Biochemist: Let's begin with the surface this 79-residue minibinder covers on its target, a PadR family transcriptional regulator from a Gemmatimonadota bacterium. The starting sequences are these.

Target: MPGITPLTYQILLALADGDGHGYGIIKEIEQRSGSTSAPSTGALYLALQRMEGEGLIQEAPARPGDDARRRYYRLSAKGRRRAEQESIHLAVLVAAARDKKLIVGGAS
Starting binder: NPILSLLKPNRPLSKKELKRVTKNIMDGASYVYDLEIKELKEELSKTKSKKRKKEIREEIGKKKREYRKFMGELKEAQQ

Here is the predicted structure of the unmutated complex.
């Protein structure tokens, strides 16, 4: 099974608590992982389009008063399941890395 | 077109579908770009550090170049 890219997972996380738009997603990735980890706007929108085509996300209704160009997205049921599966997979890998002493300050 | 290579290759897009997809991306990207530039210009007007001002101006220039290149590539994909 092909794996989820880091950017795909970050987008799924950003949408886990409700509808989001591209600028909000970029800001959340910056806050979580630093500005060097945030995608360019182009990379973000290509990823969003790919994820919509794969059925991981879907467009959500526009909100009154917002700029007409602002696009909202939400997780589909498939997207939520995929985010949950990847979160479990990453938790297992982090535990292994900690056991192998690859995480600084986190001796097991 | 490098943008087309980033789309799912096992489902070909018609010319009409490609136009729609590209327009949606352009709308979203232009909005984010406008917000990012607005925020950087606001920060530039408030900062006093010469070093930080230079960094902000460089960041604005970088985002403008990236945006123009990206939008140009998208317009080529609409042919």
């Amino acid at each position: 099974m092909p794996g989820i890219t880091p950017l795909t997972y970050q987008i799924l996380l950003a949408l886990a608590d409700g509808d989001g738009h591209g600028y909000g997603i970029i800001k959340e990735i910056e806050q979580r992982s630093g500005s060097t980890s945030a995608p360019s706007t182009g990379a973000l929108y290509l990823a969003l389009q790919r994820m919509e085509g794969e059925g991981l996300i879907q467009e959500a209704p526009a909100r009154p008063g917002d700029d007409a160009r602002r696009r909202y997205y939400r997780l589909s049921a498939k997207g939520r399941r995929r985010a949950e599966q990847e979160s479990i997979h990453l938790a297992v890998l982090v535990a292994a890395a900690r056991d192998k002493k690859l995480i600084v300050g986190g001796a097991s | 077109n490098p943008i087309l290579s980033l789309l799912k290759p096992n489902r070909p897009l018609s010319k009409k579908e490609l136009k729609r997809v590209t327009k949606n991306i352009m709308d979203g990207a232009s909005y984010v770009y406008d917000l990012e530039i607005k925020e950087l210009k606001e920060e530039l007007s408030k900062t006093k550090s010469k070093k930080r001002k230079k960094e902000i101006r460089e960041e604005i220039g970088k985002k403008k170049r990236e945006y123009r290149k990206f939008m140009g590539e998208l317009k080529e994909a609409q042919q």

Structural biologist: The covered surface is mostly helical. Y23, I26 and K27 of the target lie on one helix, and T41, Y45, L46, Q49 and R50 on another. Beside them is an arginine-rich loop, R69, R70 and R71, with D67 close by and Y73 on a strand. The binder's helix 2 makes most of the contacts, helped by helix 1 and by F70 on helix 3. All of this is modelled: nobody has made or tested any of these binders, and both the structures and the binding effects are computed.

Biochemist: The first candidate is K8S+F70W. Binder K8, on helix 1, has no steady target contact, while F70 packs against target G42 and L46. What happens?

Structural biologist: Predicted affinity is essentially unchanged, so the working design stays as it is. W70 still packs on G42 and L46 and adds A43. Both rings are aromatic and nonpolar, which probably explains why the swap is tolerated, though K8S came with it.

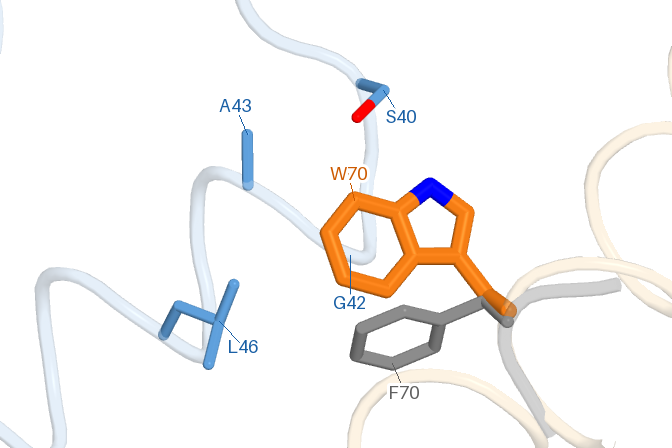
Close-up of F70W, old side chain gray and new one orange, with target residues S40, G42, A43 and L46 in blue. Only one of the repeated predictions is pictured each time, with dashes for its possible hydrogen bonds; some don't hold up in repeat predictions, and the text doesn't count them.

Biochemist: Next is L7I. Binder L7 sits on helix 1 and makes only slight contact with target Q49.

Structural biologist: No real difference in silico, and L7 is kept. I7 packs on both L46 and Q49 of the target, yet the extra contact brings no predicted gain. The two side chains are equally greasy and similar in size, so a neutral result is plausible.

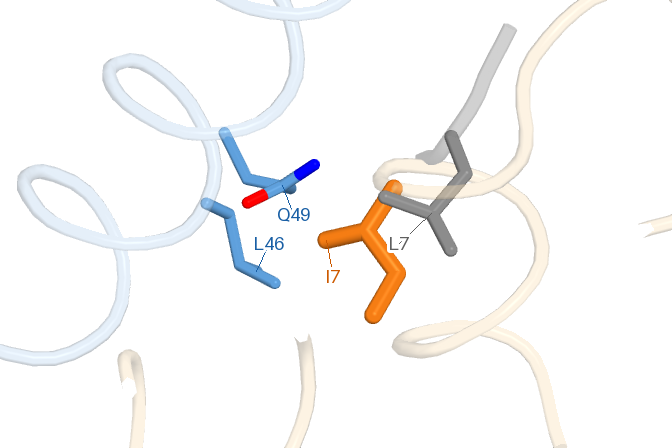
Close-up of L7I, with target residues L46 and Q49.

Biochemist: V21Y, then. Binder V21, on helix 2, packs on target Q49.

Structural biologist: This one underperforms the working design in silico and is dropped. The model can't place the complex with confidence, so there are no new contacts to read. Tyrosine is much bulkier than valine, and that may be the problem.

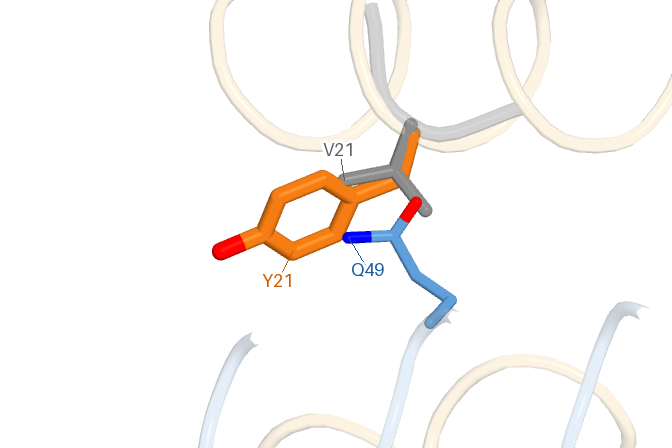
Close-up of V21Y, with target residue Q49.

Biochemist: Now L35M. Binder L35 is on helix 2, packed against target Y23.

Structural biologist: Predicted affinity holds level, and the leucine remains. M35 also packs on Y23. Methionine is another nonpolar side chain of comparable size, which likely suits this aromatic neighbor just as well.

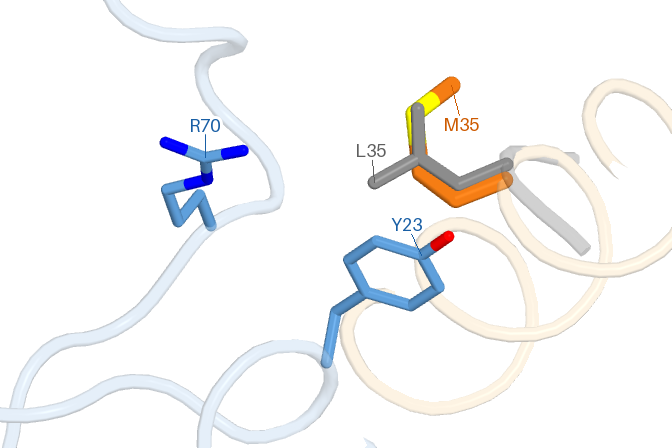
Close-up of L35M, with target residues Y23 and R70.

Biochemist: The next substitution is G28A. Binder G28, midway along the interface on helix 2, lightly touches target Y45 and R69.

Structural biologist: Predicted affinity is lower, so G28 stays. The complex again has no trustworthy placement, and the contacts offer no explanation. I wouldn't draw a rule about this position from alanine alone.

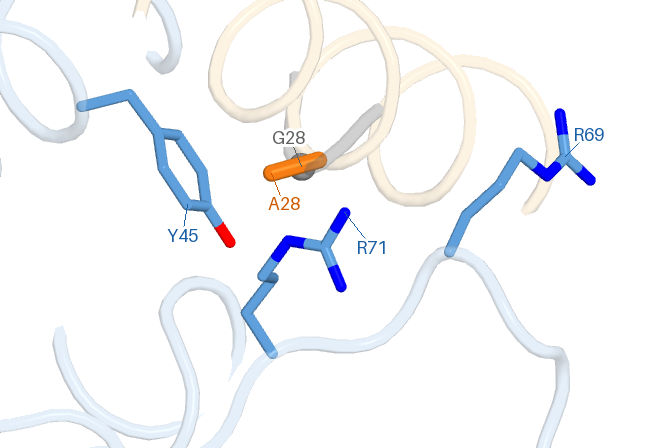
Close-up of G28A, with target residues Y45, R69 and R71.

Biochemist: On helix 3 there's E66L. Binder E66 has just a light contact with target S40.

Structural biologist: It underperforms in silico and isn't carried forward. Here too the model settles on no reliable pose. The swap replaces a charged side chain with a greasy one, and losing that charge may matter, but so slight a contact can't show why.

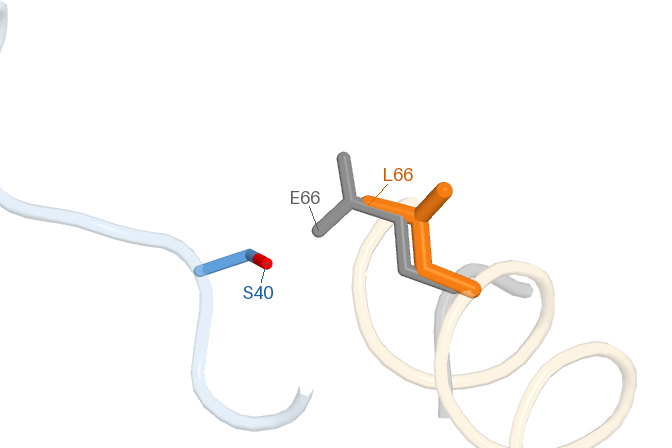
Close-up of E66L, with target residue S40.

Biochemist: Back to position 70 with F70H. Binder F70 still packs on target G42 and L46.

Structural biologist: Lower predicted affinity, and the phenylalanine stays. The placement is lost. Histidine keeps a ring, but a smaller and more polar one, probably a poorer partner for the nonpolar L46.

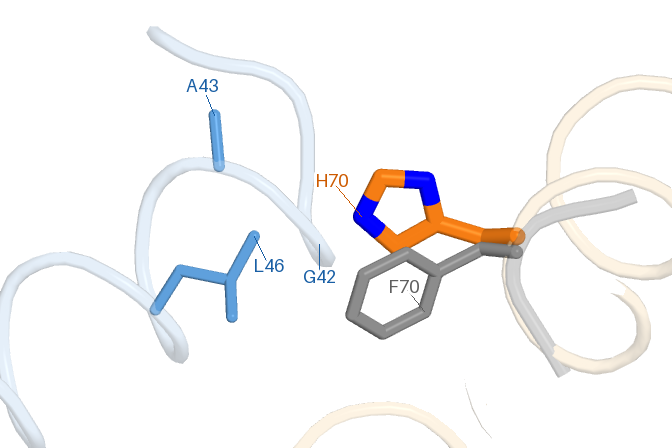
Close-up of F70H, with target residues G42, A43 and L46.

Biochemist: Then E36Q. Binder E36, on helix 2, packs on target Y23 and hydrogen-bonds to target T41.

Structural biologist: This candidate outperforms the working design in silico, so Q36 is carried forward. Glutamine keeps both of those contacts. Elsewhere, binder A29 now packs on target Y45, and binder Y33 packs on T41 and hydrogen-bonds through its side chain to the backbone of G42. D27 stops packing on R69. Since Y23 and T41 are uncharged, a neutral side chain may simply suit them better than an acid.

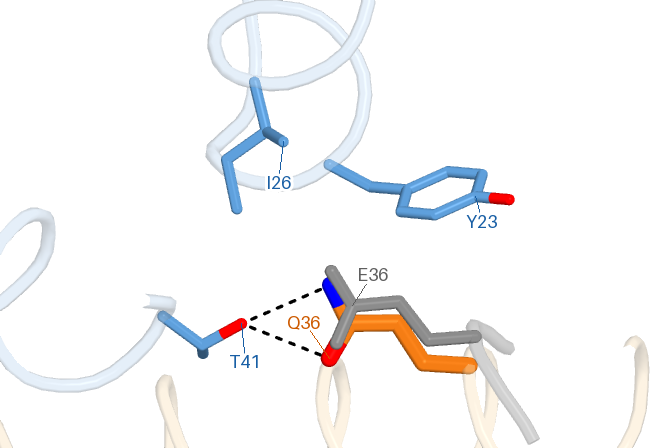
Close-up of E36Q, with target residues Y23, I26 and T41.

Biochemist: With Q36 in place, the next candidate is K8R+D34H. Binder K8 lightly touches target R50 and E54, and binder D34, on helix 2, forms a salt bridge with target R69.

Structural biologist: Predicted affinity drops, and neither substitution is kept. R8 and H34 both lack a steady target contact. Binder D27 also loses its salt bridge with R71, and S30 its hydrogen bond to R69. Removing an acid that faces arginines is the likelier cause, but the pair was never separated.

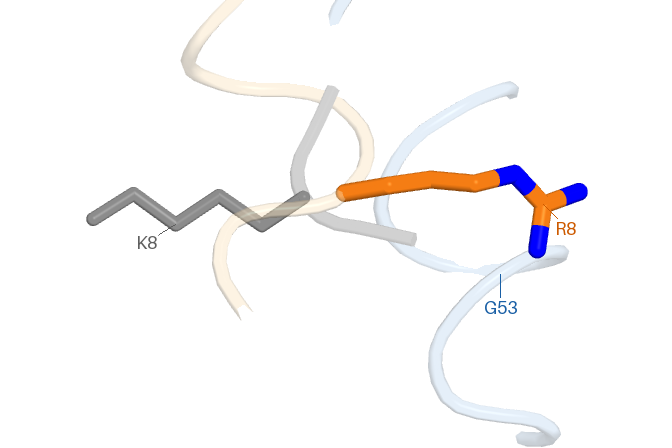
Close-up of K8R, the old binder laid onto the new pose, with target residue G53.

Biochemist: E66T returns to helix 3, where binder E66 still brushes target S40.

Structural biologist: It underperforms in silico, and E66 remains. T66 touches S40 just as lightly, so the local contact explains nothing. Farther away, A29 loses its packing on Y45, and Y33 loses both T41 and its hydrogen bond to G42. As with leucine, the negative charge is gone, which may be the common thread.

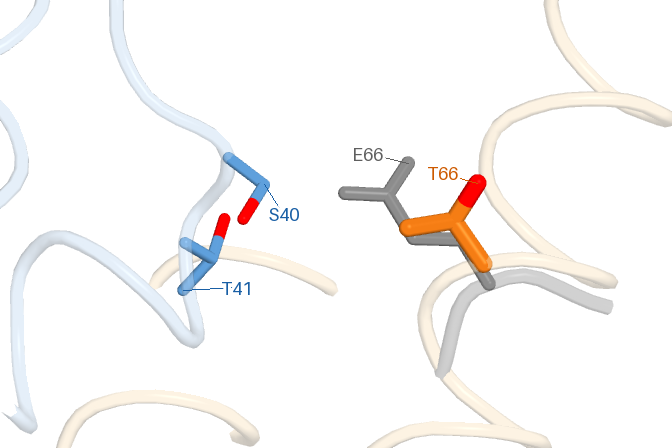
Close-up of E66T, with target residues S40 and T41.

Biochemist: Now Y33F+E66K. Binder Y33, on helix 2, packs on target T41 and hydrogen-bonds to the backbone of G42, while E66 has its light touch on S40.

Structural biologist: Predicted affinity is lower, and the working design doesn't change. F33 only grazes T41 and, having no hydroxyl, can't make the hydrogen bond. K66 has no steady contact with the target. Either change could be to blame.

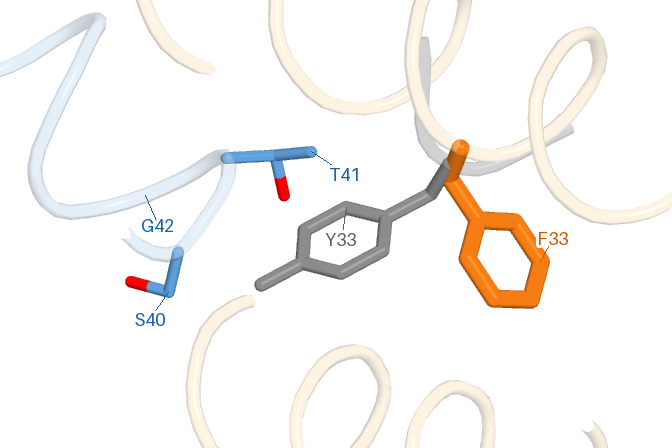
Close-up of Y33F, with target residues S40, T41 and G42.

Biochemist: Position 28 comes up again, as G28Q. Binder G28 still makes light contact with target Y45 and R69.

Structural biologist: It outperforms the working design in silico by a wide margin, and Q28 is carried forward. The new side chain packs on target Y45 and R71 and hydrogen-bonds to Y73. Binder D27 packs on R69 but gives up its salt bridge with R71, and Y31 loses a hydrogen bond to R70. A long, neutral, polar side chain can reach partners that glycine can't, which probably outweighs those losses.

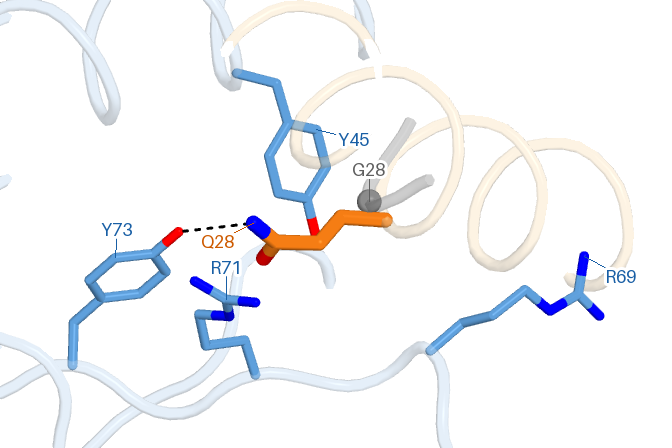
Close-up of G28Q, with target residues Y45, R69, R71 and Y73.

Biochemist: L35A is next, on a working design that now has Q28 and Q36. Binder L35 packs on target Y23.

Structural biologist: Predicted affinity falls sharply, so leucine stays. A35 still packs on Y23, but binder E39 no longer does. Alanine is much smaller, and it likely fills less of the space beside that tyrosine.

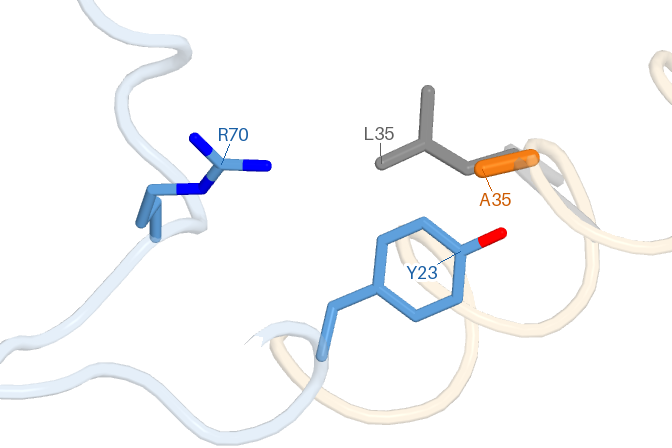
Close-up of L35A, with target residues Y23 and R70.

Biochemist: Over to the helix 1 end, with L6Q+P9Q. Binder L6 packs on target L46, and P9, in the loop after the helix, has no steady target contact.

Structural biologist: Predicted affinity is higher, and both glutamines join the working design. Q6 hydrogen-bonds to target R50, and Q9 packs on the same arginine. Polar side chains plausibly suit R50 better than leucine and proline do, though the result can't be divided between them.

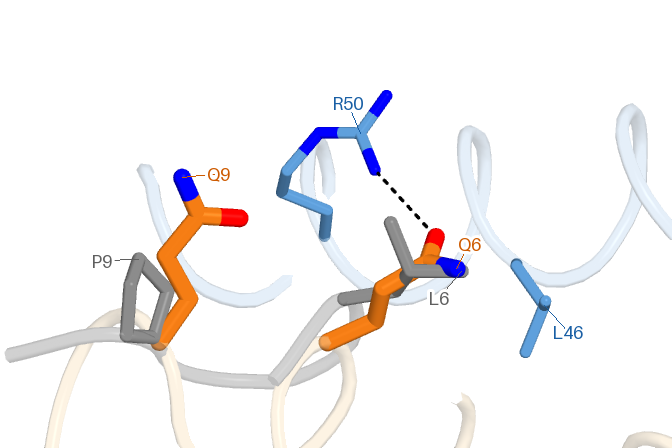
Close-up of L6Q+P9Q, with target residues L46 and R50.

Biochemist: The following candidate is A29M+V32E. On helix 2, binder A29 packs on target Y45, and V32 packs on Y23, T41 and Y45.

Structural biologist: It underperforms badly in silico, and both substitutions are rejected. M29 gains contacts with T41 and G42, and E32 forms a salt bridge with R70 but loses Y23 and T41. Binder S30 also loses its hydrogen bond to R69. A charge where a greasy side chain sat is a likely culprit, but M29 can't be cleared.

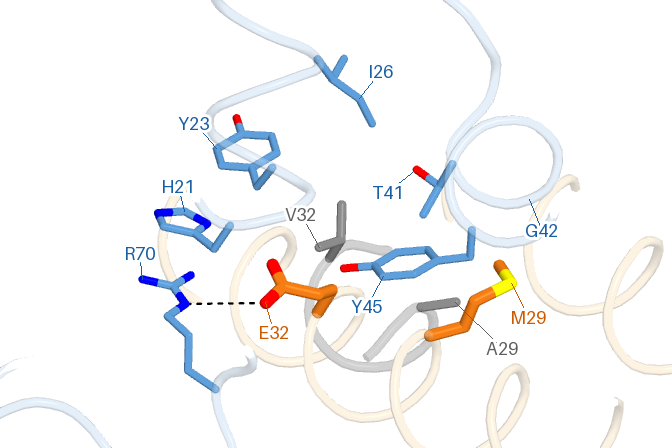
Close-up of A29M+V32E, with target residues H21, Y23, I26, T41, G42, Y45 and R70.

Biochemist: L7Y, on helix 1. Binder L7 now packs on target L46 and Q49.

Structural biologist: Lower predicted affinity, so L7 is retained. Y7 hydrogen-bonds to the backbone of Q49 and packs on Q49 and G53, but it gives up L46. Binder I3 loses L46 as well. The larger, more polar side chain seems to trade away greasy contact that one hydrogen bond doesn't repay.

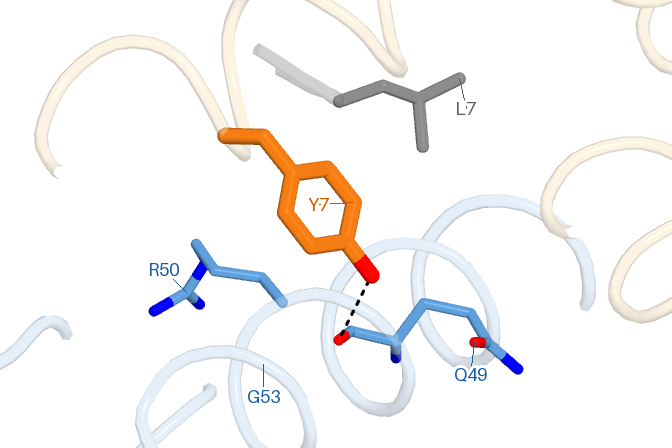
Close-up of L7Y, the old binder laid onto the new pose, with target residues Q49, R50 and G53.

Biochemist: Q6A+V32T, then. Binder Q6 hydrogen-bonds to target R50, and V32 packs on Y23, T41 and Y45.

Structural biologist: Predicted affinity barely moves, and the working design stands. A6 has no steady target contact. T32 keeps all three of valine's partners and adds a hydrogen bond to Y45. Threonine is close to valine in size and uncharged, so it probably fits, although the pairing could hide opposing effects.

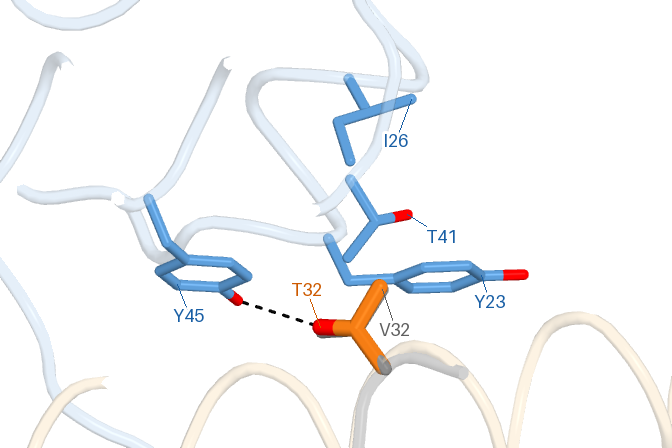
Close-up of V32T, with target residues Y23, I26, T41 and Y45.

Biochemist: And L35Y, with binder L35 packed on target Y23 as before?

Structural biologist: Far lower predicted affinity, so it's discarded. Y35 still packs on Y23, but binder E39 loses its salt bridge with target K27, and Q9 its packing on R50. Tyrosine is bulkier than leucine and probably fits poorly here.

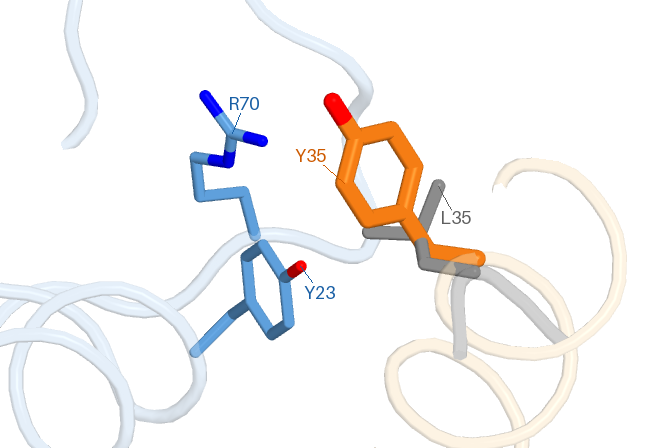
Close-up of L35Y, with target residues Y23 and R70.

Biochemist: So which design stands at the end?

Structural biologist: The one carrying L6Q, P9Q, G28Q and E36Q, predicted to bind far better than the start.

Final binder: NPILSQLKQNRPLSKKELKRVTKNIMDQASYVYDLQIKELKEELSKTKSKKRKKEIREEIGKKKREYRKFMGELKEAQQ

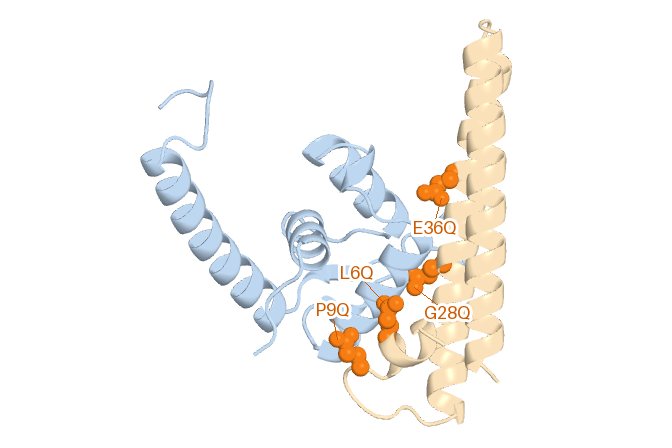
The whole final complex, target pale blue and binder pale orange, with the side chains that differ from the start as orange spheres.

Biochemist: What does this target want from a binder?

Structural biologist: The predictions favor a helix 2 that matches its neighbors closely. Against target Y23, position 35 needs a mid-sized nonpolar side chain: leucine or methionine, not alanine or tyrosine. Position 32 should stay compact and uncharged, as valine or probably threonine; glutamate looks risky, though it was only tried beside A29M. Glutamine is favored at 36, next to Y23 and T41, and above all at 28, where it reaches Y45, R71 and Y73.

Biochemist: And around the edges?

Structural biologist: Facing the arginine loop, keep the acid at D34, with the caution that its loss was only modelled alongside K8R. Y33's hydroxyl looks useful, but Y33F was tied to E66K. Near L46, position 70 favors a large nonpolar ring, and position 7 leucine or isoleucine rather than tyrosine. Avoid tyrosine at 21 too. Glutamines at 6 and 9 help as a pair near R50, yet Q6 may be dispensable, since Q6A with V32T changes little. Keep E66 as well: every replacement there lowers predicted affinity, for reasons its slight contact with S40 doesn't reveal.